Mutating a minibinder against a bacterial NADH pyrophosphatase

The target was a bacterial NADH pyrophosphatase, an enzyme that cleaves the pyrophosphate bond of NADH. The site lay toward the C-terminal end of the sequence used, where helices and loops present a largely hydrophobic surface. All structures and binding outcomes here were computer predictions, and none was measured.

Target sequence: MVDYKFCPKCGNILRLRRIKSNEPEYLVCEGCSFVFYLDPKVAACTICTIDGKIPLLKRSIEPSYGKWVFPGGYVSRGERVEDAAIRETKEEVNLDVRLRDLVGIYSYTGRPVIIIVYSAEVIGGELKACDECLEVKTFAPDEIPWDELAFQSTKDALMDYIKKTFTGF

Starting binder, 68 residues: RPDYTLFLFYDEDEDIYEAVAFFKASPELERRRVQEILEAFDELGYDALSKKKEGKTAFRAIPKSRRQ

Computed backbone of the complex, before any changes:
Amino acid sequence: MVDYKFCPKCGNILRLRRIKSNEPEYLVCEGCSFVFYLDPKVAACTICTIDGKIPLLKRSIEPSYGKWVFPGGYVSRGERVEDAAIRETKEEVNLDVRLRDLVGIYSYTGRPVIIIVYSAEVIGGELKACDECLEVKTFAPDEIPWDELAFQSTKDALMDYIKKTFTGF
Amino acid sequence: RPDYTLFLFYDEDEDIYEAVAFFKASPELERRRVQEILEAFDELGYDALSKKKEGKTAFRAIPKSRRQ
């Protein structure tokens, strides 16, 4: 967890202060009274199917080094969530995709990240592991390595995706 | 069971099950397992249908009390 000590506006010390009763404490600048609100991070991700199988990548960084996840990454300030999902998919696994449906939004008490997952259709590119991943592989739903998935959101989103995509007549 | 994997989903609002099974078995064993799944839903009080498509079998089960 990053520990913020100094005000980005004036350089004076930030201290935890309770501004209102019944609210959590916030970092407040001792010099200029700036309140440093910590924003959640937003990740945008895609899940797609190629010939009945779901592409996953093996993470090359912490957390969860060596565990499997679908493509995705942080949304930049000013970037549309949809564009981030498409961009990250190209960057990580070299697929050009068109978004279809929202699979879900995943957030957990005490976690700083909101994960937004779309289903997507492959419209181009060629699946390969780019510099940000150790390996890329496709898994049929019954082949998914559930015990080796990177995050709870990975498990939850893959189950929601399977329900949406593989059930029904 | 080592001869198939079943994903089972329940819609609490509609009281409907949906499922999909992926089989690693002969067609004869597969048909027997599908029948066993349908019978399990029947014993739970649900009328279930199955449909095979693209290497998997989908199921939908609706309560017998709701079929009219």

On the target, P141, D142, M159, I162, K163, T165 and F166 lay in helices, while W146, T167, G168 and the terminal F169 lay in loops. The binder faced them with T5 and F7 and F9 from its first strand, V20 and F22 from its second, L49 and K51 from its third, A58 and R60 from its fourth, and K56 from a loop. Every mutation was made in the binder, each round building on the best design so far and being compared with it. Residues numbered above 68 belong to the target.

Round 1. Variant K51R was predicted to bind about as well as the starting design. On the third strand, lysine had packed against the target's F169, and arginine did the same. Both offer a long aliphatic stem and a positive tip that can lie against an aromatic ring, which probably made them interchangeable here. K51 was retained.

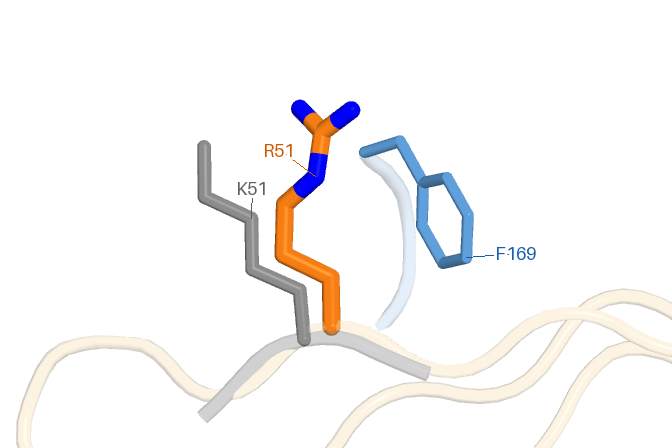
Close-up of K51R beside target F169, with the old side chain in gray, the new one in orange and the target's residues in blue. Only one of the repeated predictions is pictured each time, with dashes for its possible hydrogen bonds; some don't hold up in repeat predictions, and the text doesn't count them.

Round 2. Against the target, A19K with L49Q made for a much worse binder in the prediction. A19, on the second strand, had only grazed the target's T167, while L49, on the third, had packed against F169. The variant could not be placed reliably on the target. A polar amide may have been a poor substitute for leucine beside a phenyl ring, but the added lysine could also have been responsible. Neither mutation was kept.

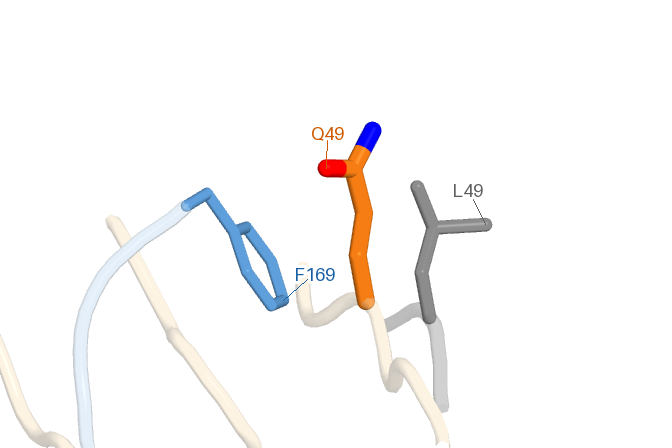
Close-up of L49Q with target F169.

Round 3. The takeaway for F22W with A58P was that predicted binding improved. On the second strand, tryptophan kept the phenylalanine's contacts with target P141, D142 and F166, presumably covering them with its broader ring. On the fourth strand, proline preserved alanine's contact with F169 and also reached G168. The binder's K53 began packing against F169 as well. Closer nonpolar coverage could explain the gain, though the credit could not be divided between the mutations. Both were carried forward in the new best design so far.

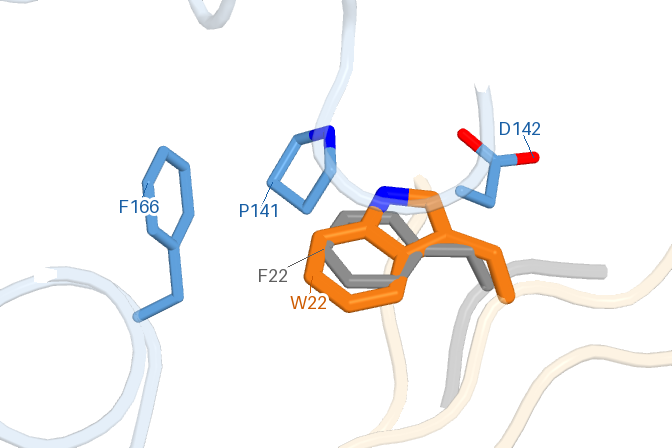
Close-up of F22W with target P141, D142 and F166.

Round 4. With F7Y, affinity for the target was expected to fall sharply. F7, on the first strand, had sat among the target's P141, W146, M159 and I162, a hydrophobic cluster well suited to a phenyl ring. Tyrosine adds only a hydroxyl, which needs room and a hydrogen-bond partner. No dependable model of the complex emerged, so there were no new contacts to explain the size of the loss. F7 stayed.

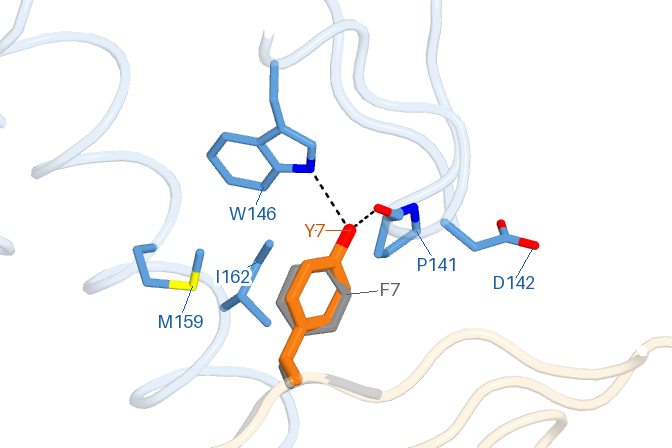
Close-up of F7Y among target P141, D142, W146, M159 and I162.

Round 5. I called E18A with P58R a heavy loser for predicted binding. E18, on the second strand, had rested against the target's T167, and P58 against G168 and F169. With both replaced, the binder's position became uncertain. Alanine may have been too short to reach T167, or a long, charged arginine may have fitted badly where the compact proline had met the target's tail. The pair was dropped.

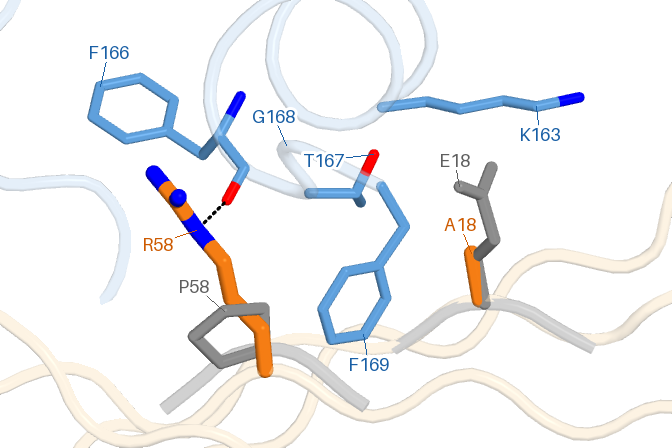
Close-up of P58R and E18A with target K163, F166, T167, G168 and F169.

Round 6. Variant T5Y with K51L behaved as a severely compromised binder in the model. T5, on the first strand, had touched the target's D142, and K51 had lain against F169, but the variant gave no trustworthy arrangement. Tyrosine could have crowded D142, while leucine lacked the reach and charge shared by the lysine and arginine tolerated at position 51. The effects could not be separated, and neither mutation was kept.

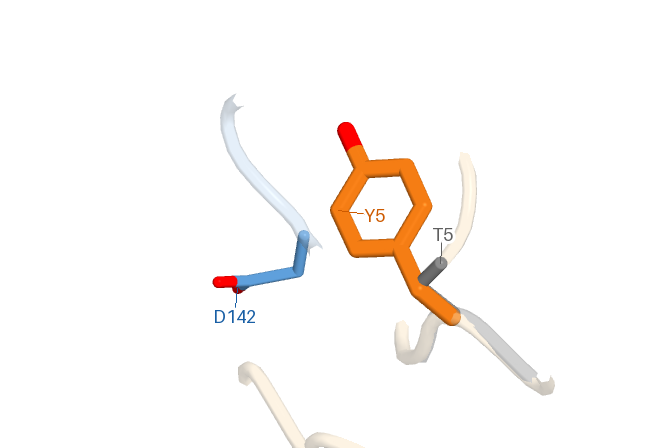
Close-up of T5Y near target D142, with the variant laid onto the earlier design's pose.

Round 7. F7L with S50H made for a far weaker predicted binder against the target. F7 had been packed into the cluster of target P141, W146, M159 and I162, whereas S50, on the third strand, had scarcely brushed F169. The variant's placement was unreliable. Losing the ring seemed the likelier cause, given how much more F7 touched, although this round could not clear the histidine. Both were discarded.

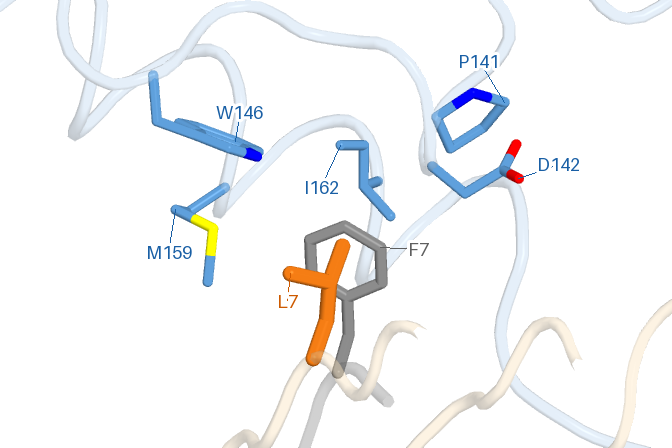
Close-up of F7L among target P141, D142, W146, M159 and I162.

Round 8. For K56Q, the takeaway was that computed binding deteriorated badly. From its loop, lysine had packed against the target's F166, which glutamine hardly reached. The binder also lost the contacts of K53 with F169 and of P58 with G168. The shorter side chain probably offered too little nonpolar surface to the ring, and the hold on the neighbouring tail seemed to loosen with it. K56 stayed.

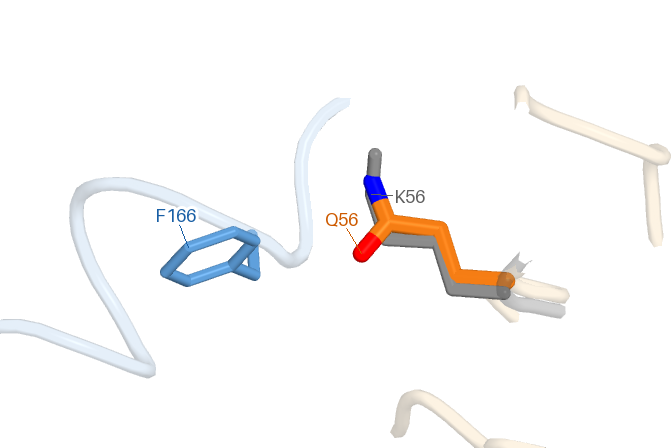
Close-up of K56Q with target F166.

Round 9. With F7L alone, predicted affinity dropped steeply. The ring's packing against target P141, W146, M159 and I162 again gave way to a complex that could not be modelled with confidence, so S50H had not been needed for the loss in round 7. Leucine is hydrophobic too, which suggested that this cluster depended on the size and flat shape of an aromatic ring. The mutation was rejected.

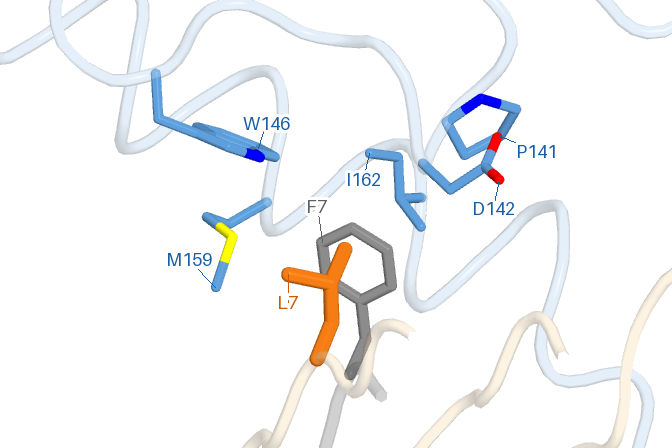
Close-up of the single mutation F7L with target P141, D142, W146, M159 and I162.

Round 10. I rated F7Y with T57V roughly neutral for predicted binding. Y7 kept the phenylalanine's packing against target P141, W146, M159 and I162, and added hydrogen bonds to W146 and the backbone of P141. Position 57, on the fourth strand, made no consistent target contact as either threonine or valine. T57V had evidently offset the loss seen with F7Y alone, perhaps by steadying the binder's sheet, though the contacts did not show how. The hydrogen bonds brought no net gain, and the pair was not adopted.

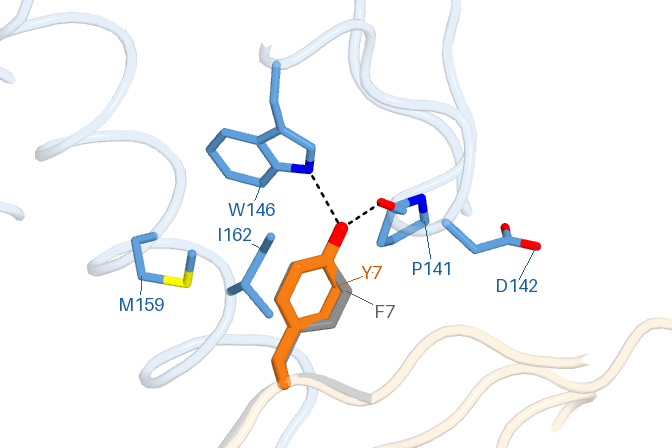
Close-up of F7Y with target P141, D142, W146, M159 and I162.

Round 11. Variant F9D with V20L came out as a greatly weakened binder in the prediction. F9, on the first strand, had covered the target's M159, I162, K163 and T167, and V20, on the second, had met F166 and T167. No convincing complex was obtained. A small, charged aspartate would be costly to bury against methionine and isoleucine, even with K163 nearby, but leucine's different shape might also have contributed. Neither was carried forward.

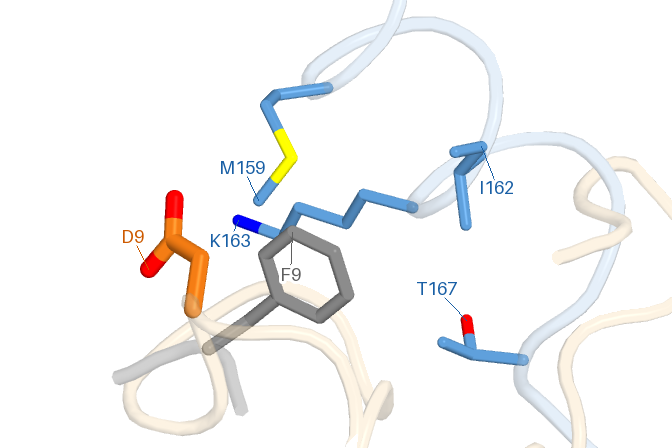
Close-up of F9D near target M159, I162, K163 and T167, with the variant laid onto the earlier design's pose.

Round 12. Against the target, V20I made for a much poorer binder as modelled. Valine had fitted against target F166 and T167, whereas the isoleucine variant had no well-defined position on the target. Isoleucine keeps valine's branching and hydrophobicity and is only one carbon larger, so the result hinted at a snug fit that was easily disturbed. V20 stayed.

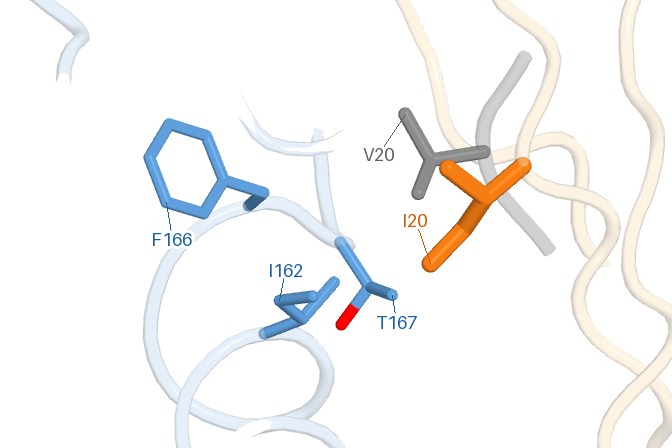
Close-up of V20I near target I162, F166 and T167, with the variant laid onto the earlier design's pose.

Round 13. The takeaway for T5N was a large decline in predicted binding. Asparagine kept threonine's packing against the target's D142 and even gained a hydrogen bond to that residue's backbone, so the contacts did not account for the result. One possibility was that the first strand suffered, since the branched threonine suits a β-strand better than asparagine does. T5 was retained.

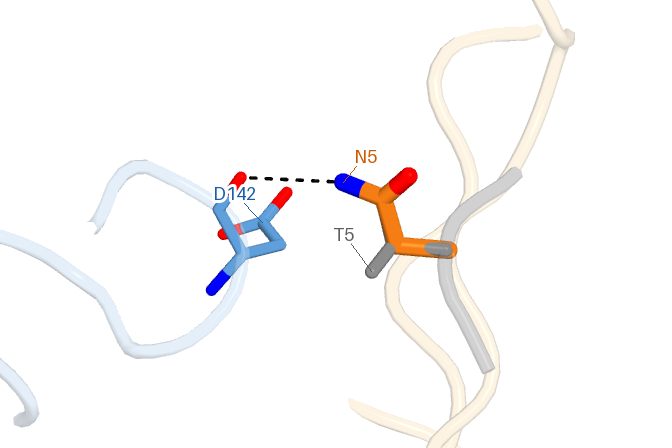
Close-up of T5N with target D142.

Round 14. With K56Y, affinity for the target was predicted to increase. Tyrosine packed against the target's F166, as lysine had, while the binder's P58 exchanged its contact with G168 for one with T167. A broad, rigid ring probably made a better partner for F166 than a flexible chain, consistent with the poor showing of the smaller, polar glutamine. Y56 joined W22 and P58 in the new best design so far.

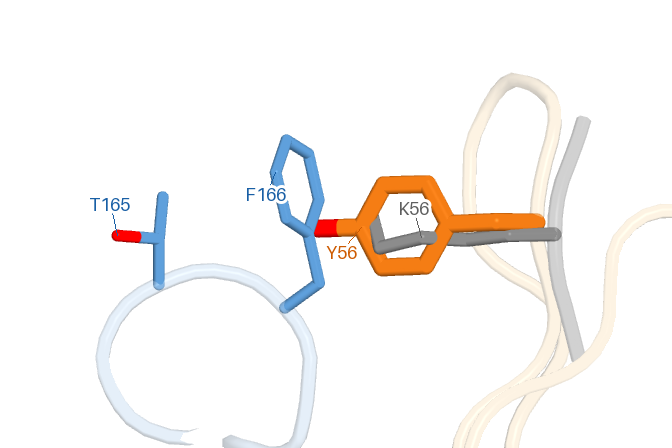
Close-up of K56Y with target T165 and F166.

Round 15. I judged P58E with R60M a big loser for modelled binding. Both positions lay on the fourth strand, where P58 had packed against target T167 and F169, and R60 against F169. The variant could not be positioned with any certainty. Swapping a nonpolar ring for an acid while removing a positive charge may have made this face less welcoming to the target's terminal phenylalanine, though neither mutation was isolated. Both were dropped.

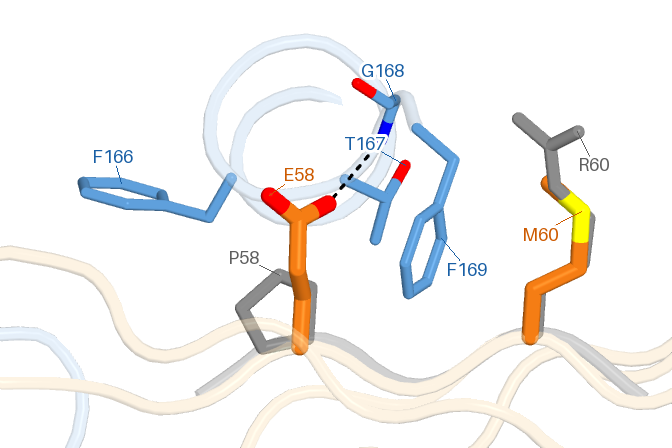
Close-up of P58E and R60M with target F166, T167, G168 and F169.

Round 16. Variant W22L was modelled as a strongly impaired binder. Leucine still touched the target's P141 and D142 but lost F166, which both tryptophan and the original phenylalanine had reached. Position 22 therefore appeared to need an aromatic side chain wide enough to bridge these two parts of the site. W22 stayed.

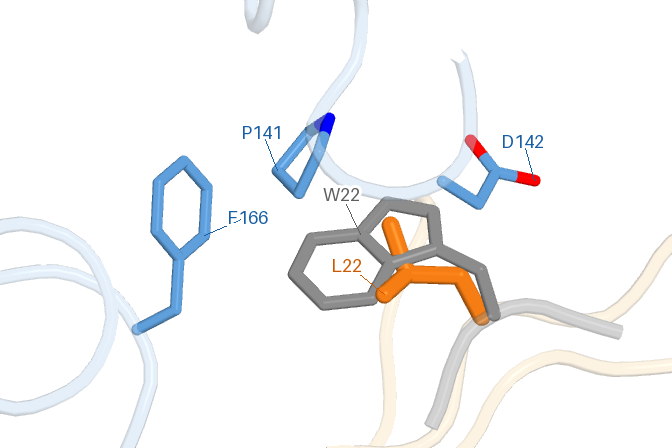
Close-up of W22L with target P141, D142 and F166.

Round 17. F9R with K51Y made for a far worse binder against the target, according to the prediction. In the best design so far, F9 had packed against target M159, K163 and T167, and K51 against F169. The variant yielded no credible binding geometry. Arginine would have put a positive charge beside K163 and on a nonpolar patch, while tyrosine removed the flexible, basic side chain near F169. Either could have done the damage, and neither was kept.

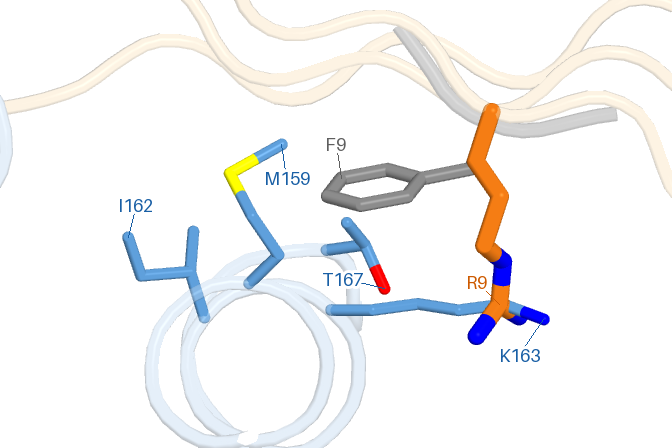
Close-up of F9R near target M159, I162, K163 and T167, with the variant laid onto the earlier design's pose.

Round 18. For Y56L with P58N, the takeaway was that expected binding worsened greatly. L56 still met the target's F166. N58 kept the contact with T167 and formed a hydrogen bond to the backbone of G168, but gave up proline's packing against F169. Elsewhere, the binder's E18 lost T167, and K53 lost both its packing against F169 and a hydrogen bond to that residue's backbone. The new bond apparently could not repay a looser grip on the tail, though the smaller side chain at position 56 may have shared the blame. The pair was rejected.

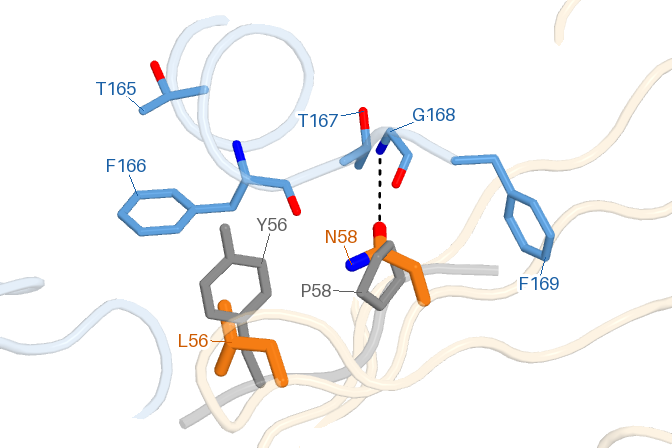
Close-up of P58N and Y56L with target T165, F166, T167, G168 and F169.

Round 19. With V20I and L49E together, computed affinity decreased sharply. I20 kept valine's contacts with target F166 and T167 and also reached I162. E49 lay against F169 as leucine had, but the binder's R60 lost its contact there. The glutamate may have drawn R60 away or suited the ring poorly. However, V20I had already been damaging alone in an earlier design, so L49E could not be singled out. Neither was adopted.

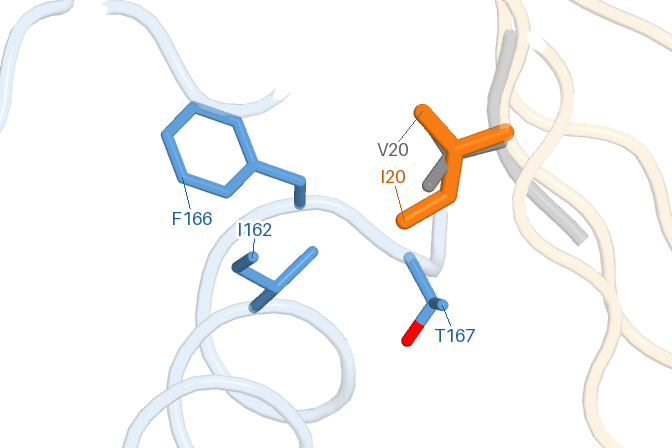
Close-up of V20I with target I162, F166 and T167.

The best design overall came from round 14 and carried F22W, K56Y and A58P. It was predicted to bind far better than the starting design, and its interface was modelled with confidence.

Final binder: RPDYTLFLFYDEDEDIYEAVAWFKASPELERRRVQEILEAFDELGYDALSKKKEGYTPFRAIPKSRRQ

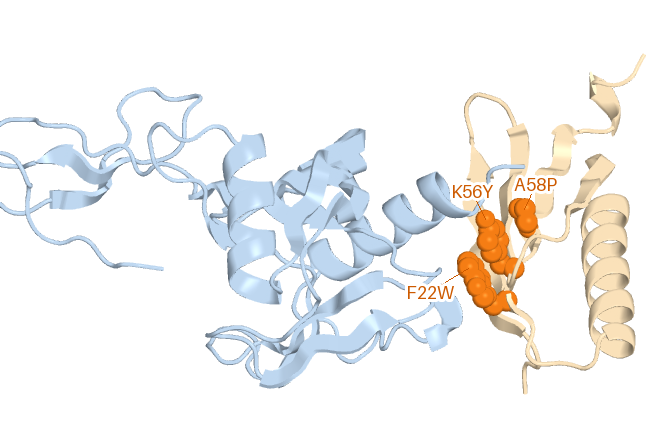
The whole final complex, with the target in pale blue, the binder in pale orange and the side chains that differ from the start as orange spheres.

For this target, the predictions favored aromatic side chains over the hydrophobic surface. Binder position 7 did best with phenylalanine among target P141, W146, M159 and I162, and tyrosine matched it only alongside T57V. Position 22 favored a large ring spanning P141, D142 and F166, and position 56 favored tyrosine against F166. F9 covered M159, K163 and T167, and its charged replacements fared badly, though only in paired mutations.

Between the rings, the predictions favored compact residues: threonine at position 5 against D142, valine at 20 against F166 and T167, and proline at 58 against T167 and F169, the last introduced together with W22. The binder's E18 also touched T167. Around the target's F169, the preferred design placed L49 and the long, basic K51, K53 and R60, with K53 bonding to the backbone and arginine an equal alternative at 51.

The predictions argued against shrinking the rings at 7 and 22 to leucine, enlarging V20, or putting glutamine at 56. Paired mutations also cautioned against polar or charged residues at 49 and 58. Extra hydrogen bonds were a poor guide by themselves, since the variants that introduced them at positions 5, 7 and 58 gained nothing in predicted binding.